# Design review: a minibinder against Testis-expressed sequence 11

This site on Testis-expressed sequence 11 from Pelobates cultripes posed a problem of mixed chemistry. Its largely helical surface placed nonpolar side chains beside charged and polar ones, so a binder had to cover the former without stranding the latter away from water or a partner. All structures and outcomes here were computed, and every change in binding is a prediction rather than a measurement.

Target sequence: MMSDACLLSYKLSLFCTCDRLILVAQKSCLLMAAAVDMDRAREATDHSEQVELLTKSLNHIQLCQEIWRVLQSTGDFSQDPTEVLLLLYEFEIRAKLNDPRLETVVEAVWELPMLNLKTLETIAHLSMEAPAYYPTICKRALQGALSLHKKQDPMDITRFR

Starting design, a three-helix binder of 63 residues: GPDEFAKILAEVYKDNPDADPEEIFREAFKKFLINNGYSEEEAEEFADKYSKEFKKQMKYLLA

Predicted complex (target, then binder):
């Protein structure tokens, strides 16, 4: 029986030559790098620095989306949260940048097959925090969240009071 | 670009093939951040912040 260290070393060697595993690693790195850029943008006090960091983060998200589309073609990823995470990151960035392409992201969110309460609540929150202030998107997200909550747990409706 | 991380990961593995896989991923991520404009001190700070994620990623990739 191969030791755990030997097995991990063997799998890592295969990782360097396996296109699918390389794609997963690239996706993971780009998503984390975008999160780092956004963390720095949240802490920035200079507007020009904030815009630069958000733009850098968006570039990482866009590269990650390219990798993700290729990765999706290799198998069934219907349960993988990557699609939702990419849309939420892109929504936050474009909302903070007052980017008109935000509407394209909104429509993509509504097309998600497994749209959940947490995603809708996040969209509502980000819509109201954005400098441009998106009350119509917030209202749509809250109405969707209320509808989902009623179906899942009618007894817990009071959390929307 | 996307190929950059794969190249860095392979280089880190080649330099220390006996290291824990999560340490290899972590070191590659730090180098990626430095290449993309972060200081070594900042890269170390963010690598510490995402330390649990590196272990999770390596378990997922090697499962």
């Amino acid at each position: 029986m191969m030791s755990d260290a030997c097995l991990l070393s063997y799998k890592l060697s295969l990782f360097c030559t396996c296109d699918r595993l390389i794609l997963v690693a690239q996706k993971s790195c780009l998503l984390m790098a975008a999160a780092v850029d956004m963390d720095r943008a949240r802490e920035a006090t200079d507007h020009s620095e904030q815009v630069e960091l958000l733009t850098k983060s968006l570039n990482h998200i866009q590269l990650c989306q390219e990798i993700w589309r290729v990765l999706q073609s290799t198998g069934d990823f219907s349960q993988d949260p990557t699609e939702v995470l990419l849309l939420l990151y892109e929504f936050e960035i474009r909302a903070k940048l007052n980017d008109p392409r935000l509407e394209t992201v909104v429509e993509a969110v509504w097309e998600l097959p497994m749209l959940n309460l947490k995603t809708l609540e996040t969209i509502a929150h980000l819509s109201m925090e954005a400098p441009a202030y998106y009350p119509t998107i917030c209202k749509r997200a809250l109405q969707g969240a209320l509808s989902l909550h009623k179906k899942q747990d009618p007894m817990d409706i009071t959390r929307f009071r | 670009g996307p190929d950059e991380f794969a190249k860095i990961l392979a280089e880190v593995y080649k330099d220390n093939p006996d290291a824990d896989p999560e340490e290899i991923f972590r070191e590659a991520f730090k180098k990626f951040l430095i290449n993309n404009g972060y200081s070594e001190e900042e890269a170390e700070e963010f690598a510490d912040k995402y330390s649990k994620e590196f272990k999770k990623q390596m378990k997922y990739l090697l499962a």

Each candidate was made from the best design so far and compared with it.

## 1. P2L, L9M, F54L

Together, P2L, L9M and F54L gave a large predicted loss. The binder's Leu2, in the opening loop, kept proline's contacts with target Gln26, Leu63 and Ile67, and its Leu54 stayed against target Met32. The pose shifted, however, and binder Met9 only grazed the target's Phe15, suggesting looser nonpolar packing.

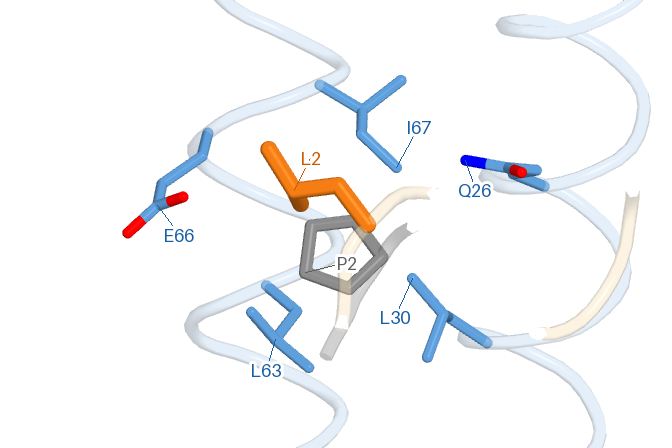
P2L is shown with the old side chain in gray, the new one in orange and target residues, including Gln26, Leu63 and Ile67, in blue. In every panel, a dashed line is a polar contact in that particular model; the text goes by what most predictions agree on, which may be fewer bonds.

## 2. E45K, M58F

The pair E45K and M58F ranked far lower than the start. Neither position in the binder's third helix had touched the target steadily, and the candidate could not be placed reliably, so contacts did not explain the result.

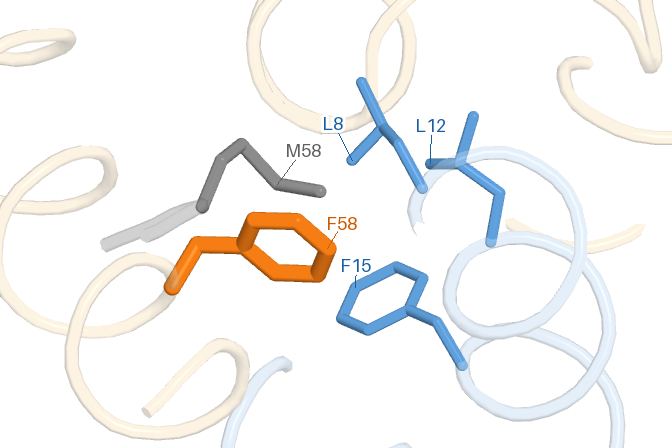
M58F appears with target Leu8, Leu12 and Phe15.

## 3. P2L, L9M, F46Y

Combining P2L, L9M and F46Y was predicted to be beneficial, and all three were carried forward. Binder Tyr46, in the third helix, still lay against target Val36 and Arg40 but added a hydrogen bond to target Asp39. Tyrosine suits such a boundary, offering a ring for packing and a hydroxyl for a carboxylate. Binder Met9 now met target Phe15 and Ala25, while binder Leu2 preserved the existing contacts. The contrast with candidate 1 pointed to adding Tyr46, keeping Phe54 in this binder, or both.

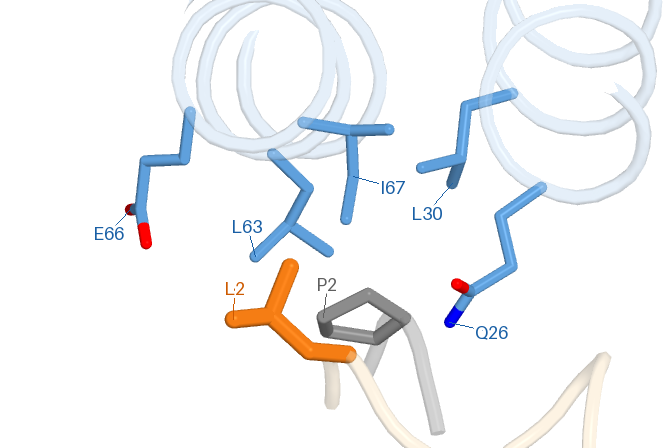
P2L is drawn beside target Gln26, Leu63 and Ile67.

## 4. N36E, F54L, Q57H

N36E, F54L and Q57H were jointly predicted to diminish binding sharply. The binder's Glu36 and His57 gained hydrogen bonds to target His60 and Ser28, respectively, and its position 54 traded target Phe15 and Ala25 for Met32. Meanwhile, binder Met9 left target Ala25, and binder Phe25 left target Ser28 and Cys29. The lost packing may have outweighed the new bonds.

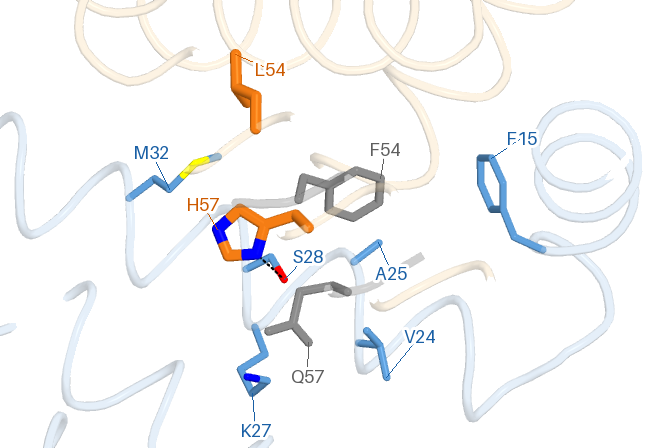
Q57H and F54L are shown among target Phe15, Ala25, Ser28 and Met32.

## 5. P17A, F32Y, F54T

A large predicted loss followed P17A, F32Y and F54T, with no dependable pose. Binder Pro17 had made no steady contact, but binder Phe32 had covered target Cys29, Ala33 and His60, and binder Phe54 had covered target Phe15 and Ala25. Hydroxyl groups may have been costly in these mostly nonpolar surroundings.

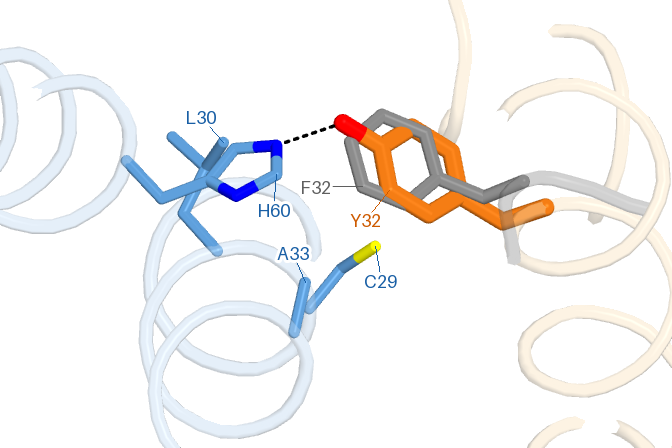
F32Y appears with target Cys29, Leu30, Ala33 and His60.

## 6. M9N, Y38S, E42L

The candidate bearing M9N, Y38S and E42L ranked far lower and adopted a different pose. Serine in the binder's loop lost tyrosine's packing against target Val36 and Arg40 and its hydrogen bond to target Asp37. Binder Leu42 could not keep the salt bridge to target Arg40, and binder Asn9 made only glancing contact. Any of these could have contributed.

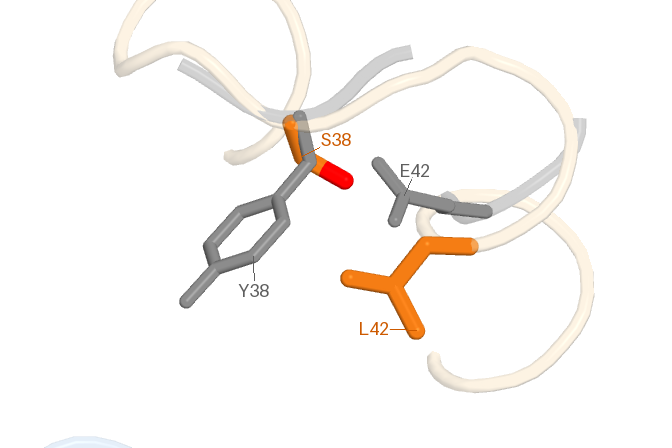
Y38S and E42L are shown with the old binder laid onto the new pose and no target residue close enough to draw.

## 7. F29L, E53F, L61M

F29L, E53F and L61M were predicted to be strongly deleterious as a set. Binder Phe29 had spanned target Cys29, Met32 and Ala33, binder Glu53 had touched target Met32, and binder Leu61 had met target Leu21 and Val24. Losing the broad ring from the second helix was a plausible cause, although the new pose was too uncertain to tell.

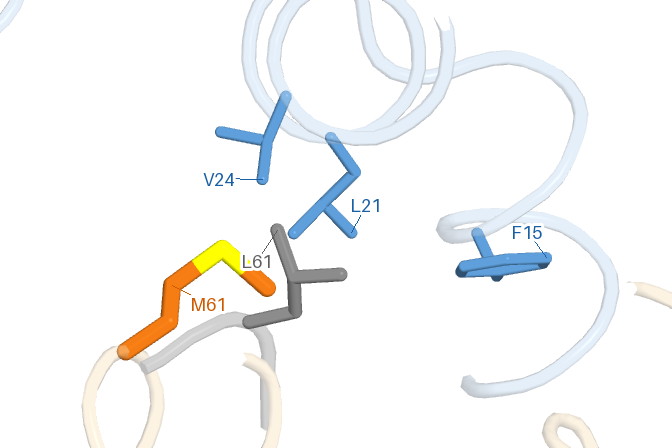
L61M is laid onto the earlier design's pose beside target Phe15, Leu21 and Val24.

## 8. F5R, E53D, M58R

With F5R, E53D and M58R, predicted binding fell steeply and no reliable pose emerged. Binder Phe5 had rested on target Ala25, Gln26 and Cys29, and binder Met58 on target Phe15. Both arginines probably brought charge to surfaces ill suited to it, while the shorter Asp53 had less reach toward target Met32.

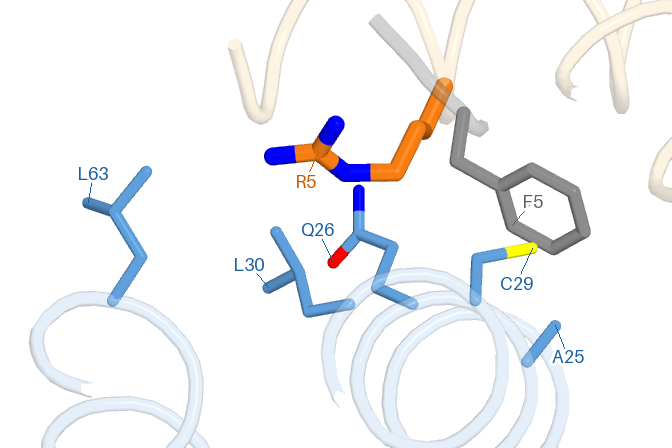
F5R is drawn with target Ala25, Gln26 and Cys29.

## 9. F25Y, F32L, Y50M

Introducing F25Y, F32L and Y50M produced a large predicted loss and left the binder's placement unresolved. Its three original rings had covered a stretch of target helix from Ala25 to Val36. Removing two and making the other more polar may have spoiled that fit.

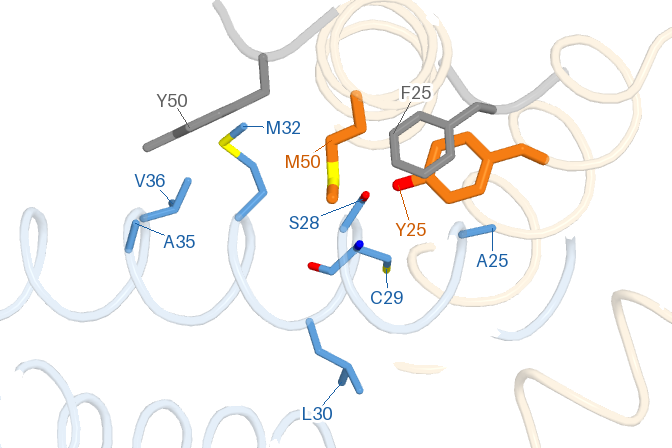
F25Y and Y50M appear along target Ala25, Ser28, Cys29, Met32 and Val36.

## 10. D3N, N36E, F54L

D3N, N36E and F54L were predicted to boost binding, and this became the best design so far. Binder Glu36, at the end of the second helix, kept a backbone hydrogen bond to target Lys56 and added a hydrogen bond to target His60, plausibly through its longer reach. In a shifted pose, binder Leu54 met target Met32, while binder Glu4 and Phe5 formed backbone hydrogen bonds with target Gln26.

Binder Asn3 only brushed target Ile22 and Gln26. Since candidate 4 shared N36E and F54L, the difference lay in adding D3N, omitting Q57H, or both.

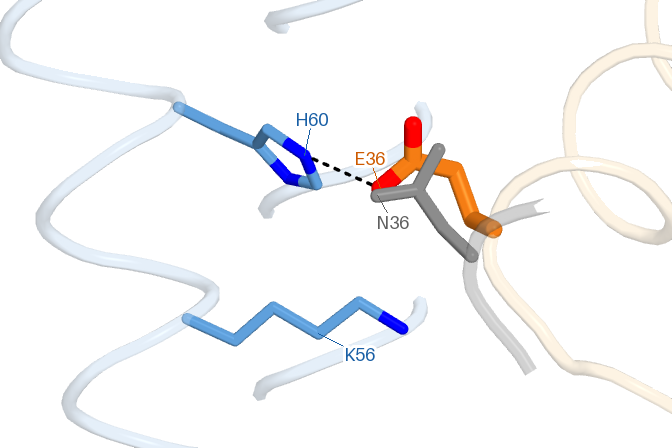
N36E is shown with target Lys56 and His60.

## 11. N35E, M58F

Pairing N35E with M58F ranked far lower and yielded no trustworthy pose. Binder Asn35 had lacked a steady partner, and binder Met58 had scarcely reached target Asp4, so the contacts offered no clear reason.

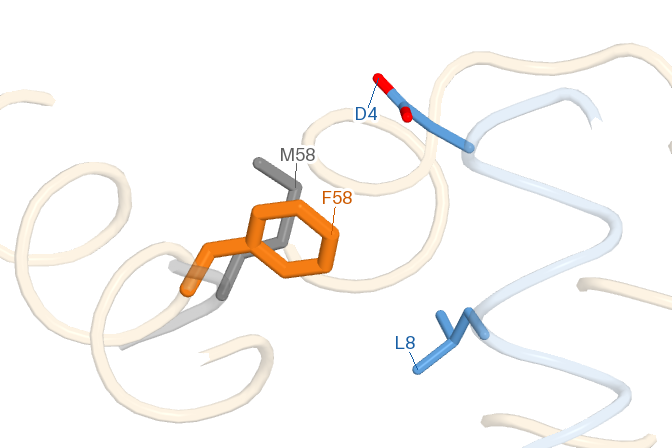
M58F is drawn near target Asp4 and Leu8.

## 12. M58F, L61S

M58F with L61S brought a predicted gain, and both changes were kept. The pose shifted, with binder Phe58 lying on target Val24 and Ala25 and making a backbone hydrogen bond to target Ser28. Binder Ser61 still touched target Val24, exchanged a backbone bond to target Lys11 for one to Arg20, and hydrogen-bonded to target Lys27 and Asp80.

M58F had accompanied predicted losses in candidates 2 and 11, both of which retained binder Leu61. The small, polar serine may have let the third helix settle where the ring could pack.

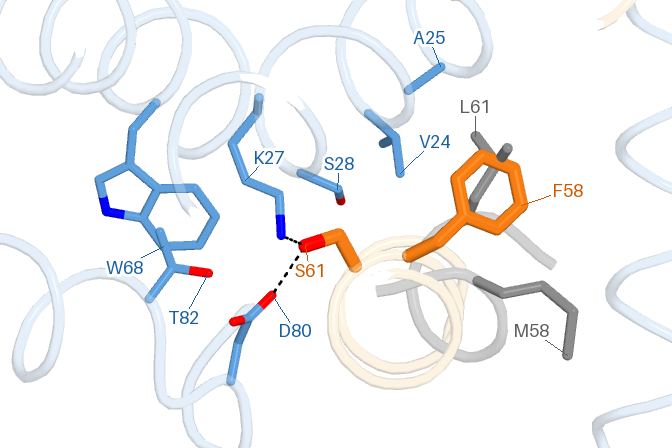
L61S and M58F appear with target Val24, Ala25, Lys27, Ser28 and Asp80, with the old binder laid onto the new pose.

## 13. F29H, K59Y

The combination of F29H and K59Y was predicted to be highly deleterious, and its pose was uncertain. Binder Phe29 had covered target Cys29, Met32, Ala33 and Val36, a patch with little to offer a polar imidazole. Replacing binder Lys59, which had touched target Cys6, could also have mattered.

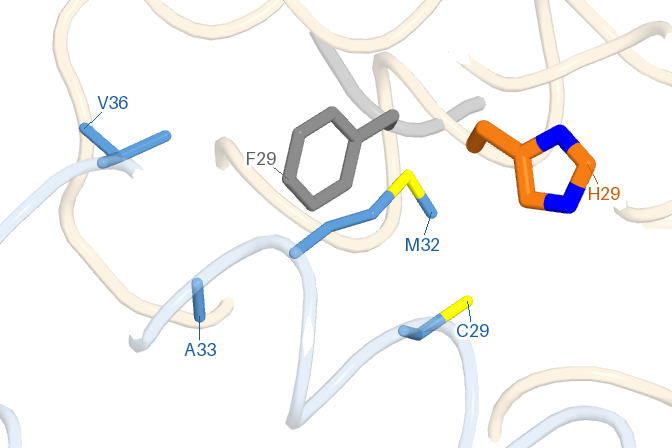
F29H is shown among target Cys29, Met32, Ala33 and Val36.

## 14. E4I, K49I, K59Q

E4I, K49I and K59Q led to a large predicted loss. Binder Ile49 gave up the salt bridge to target Asp39, and binder positions 4 and 5 lost their backbone hydrogen bonds to target Gln26. Binder Gln59 touched target Leu8 instead of Cys6. New packing elsewhere apparently did not repay the missing polar links.

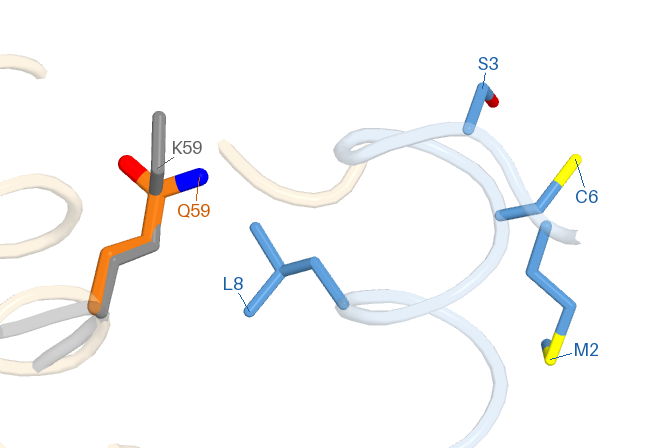
K59Q appears with target Met2, Ser3, Cys6 and Leu8.

## 15. F5H, Y46T, L54Q

Making F5H, Y46T and L54Q together ranked far lower, without a reliable pose. The original binder residues had lain against target Ala25 and Cys29, Val36 and Asp39, and Ser28 and Met32, respectively. Smaller or more polar replacements probably weakened packing along that helix.

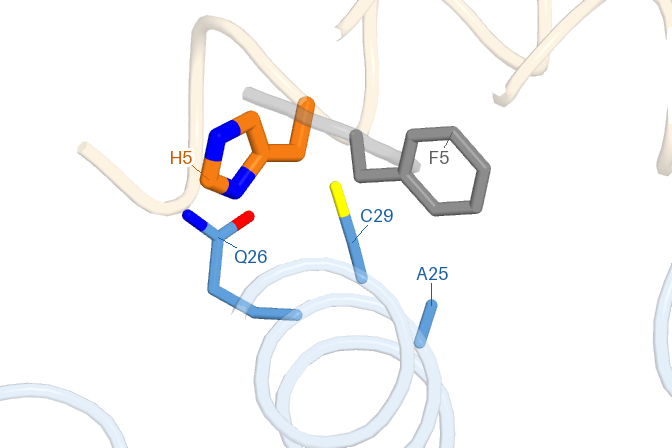
F5H is laid onto the earlier design's pose near target Ala25, Gln26 and Cys29.

## 16. F5Y, E36N

F5Y and the reversion E36N were predicted to diminish binding greatly, and the binder found no convincing placement. The added hydroxyl may have fitted poorly against target Ala25 and Cys29, while asparagine at binder position 36 had earlier lacked glutamate's bond to target His60.

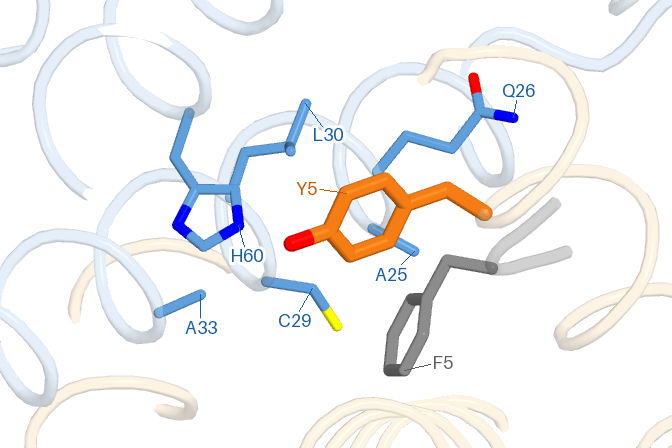
F5Y is drawn with target Ala25, Gln26, Cys29 and His60.

## 17. F5Y, K49N

F5Y with K49N was predicted to be strongly deleterious, again with an unresolved pose. Binder Asn49 lacked the charge for a salt bridge to target Asp39. The repeated result cast suspicion on binder Tyr5, but each time its companion change had also altered a polar contact.

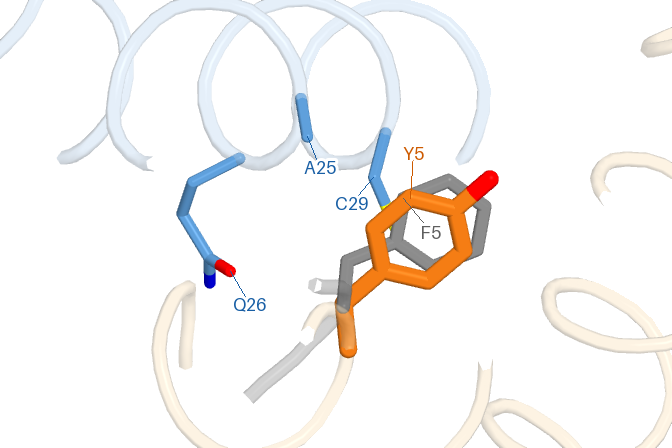
F5Y appears on the earlier design's pose beside target Ala25, Gln26 and Cys29.

## 18. A10I, E53Y

The candidate with A10I and E53Y ranked far lower. Both larger side chains found packing, binder Ile10 on target Phe15 and Cys16 and binder Tyr53 on target Ser28 and Met32. Yet the pose shifted, and binder Glu4 and Phe5 lost their backbone bonds to target Gln26, although binder Leu2 gained one. The added bulk may have displaced the first helix.

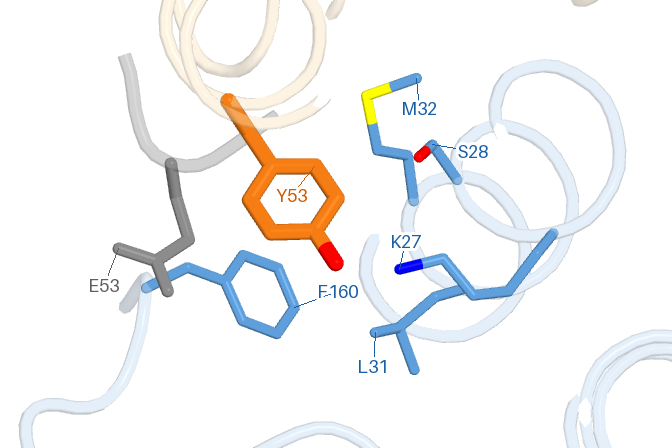
E53Y is shown with target Lys27, Ser28, Leu31 and Met32.

## 19. F5K, Y46W, L54M

F5K, Y46W and L54M caused a large predicted loss. Binder Trp46 added contact with target Arg40, and binder Met54 retained target Ser28 and Met32. Binder Lys5, however, had no steady partner in the shifted pose, making the missing phenyl ring a likely contributor.

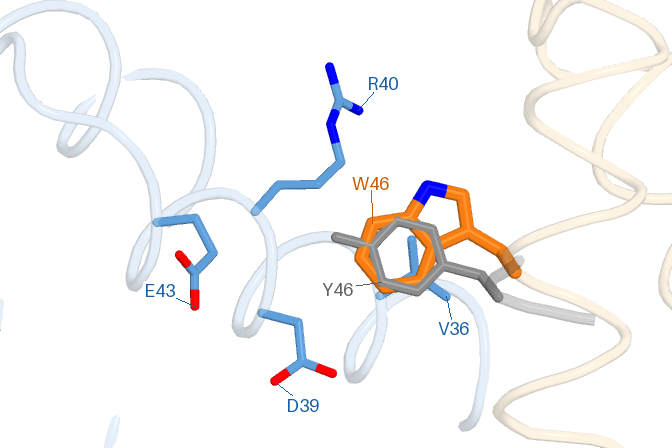
Y46W appears with target Val36, Asp39, Arg40 and Glu43.

## What the predictions favor

Candidate 12 was the best overall and ranked far higher than the start, with a confidently predicted interface. It carried P2L, D3N, L9M, N36E, F46Y, F54L, M58F and L61S.

Final sequence: GLNEFAKIMAEVYKDNPDADPEEIFREAFKKFLINEGYSEEEAEEYADKYSKELKKQFKYSLA

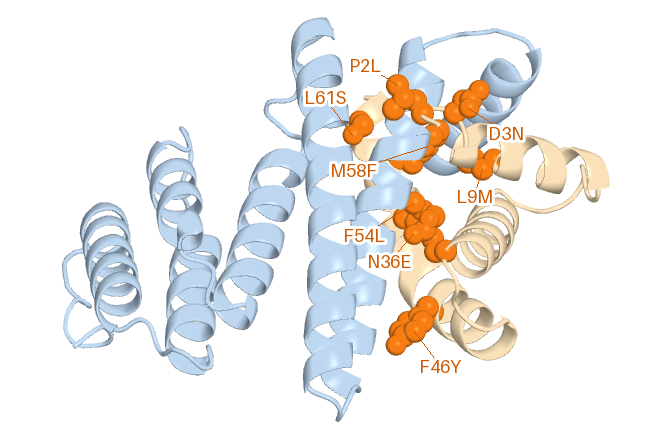
The whole final complex is shown with the target in pale blue, the binder in pale orange and the side chains that differ from the start as orange spheres.

Because changes came in groups, preferences at single positions remain inferences. The predictions favored nonpolar cover for the target helix from Val24 to Val36. The binder supplied it through Phe5 on target Ala25 and Cys29, Phe29 and Phe32 around target Cys29, Leu54 on target Met32, and Phe58 on target Val24 and Ala25. Leu54 and Phe58 were favored only in particular combinations.

Around that core, the predictions favored matched polar partners. Binder Tyr38, Tyr46 and Tyr50 lay where target Val36 met Asp37 and Asp39, while binder Glu42 and Lys49 formed salt bridges with target Arg40 and Asp39, respectively. Binder Glu36 reached target His60, the small binder Ser61 bonded to target Lys27 and Asp80, and backbone hydrogen bonds tied the binder's first helix to target Gln26.

The predictions argued against shrinking the binder's rings at positions 5, 29 and 32 or making them polar, against removing its salt bridges, and against extra bulk that gained contacts while displacing established ones.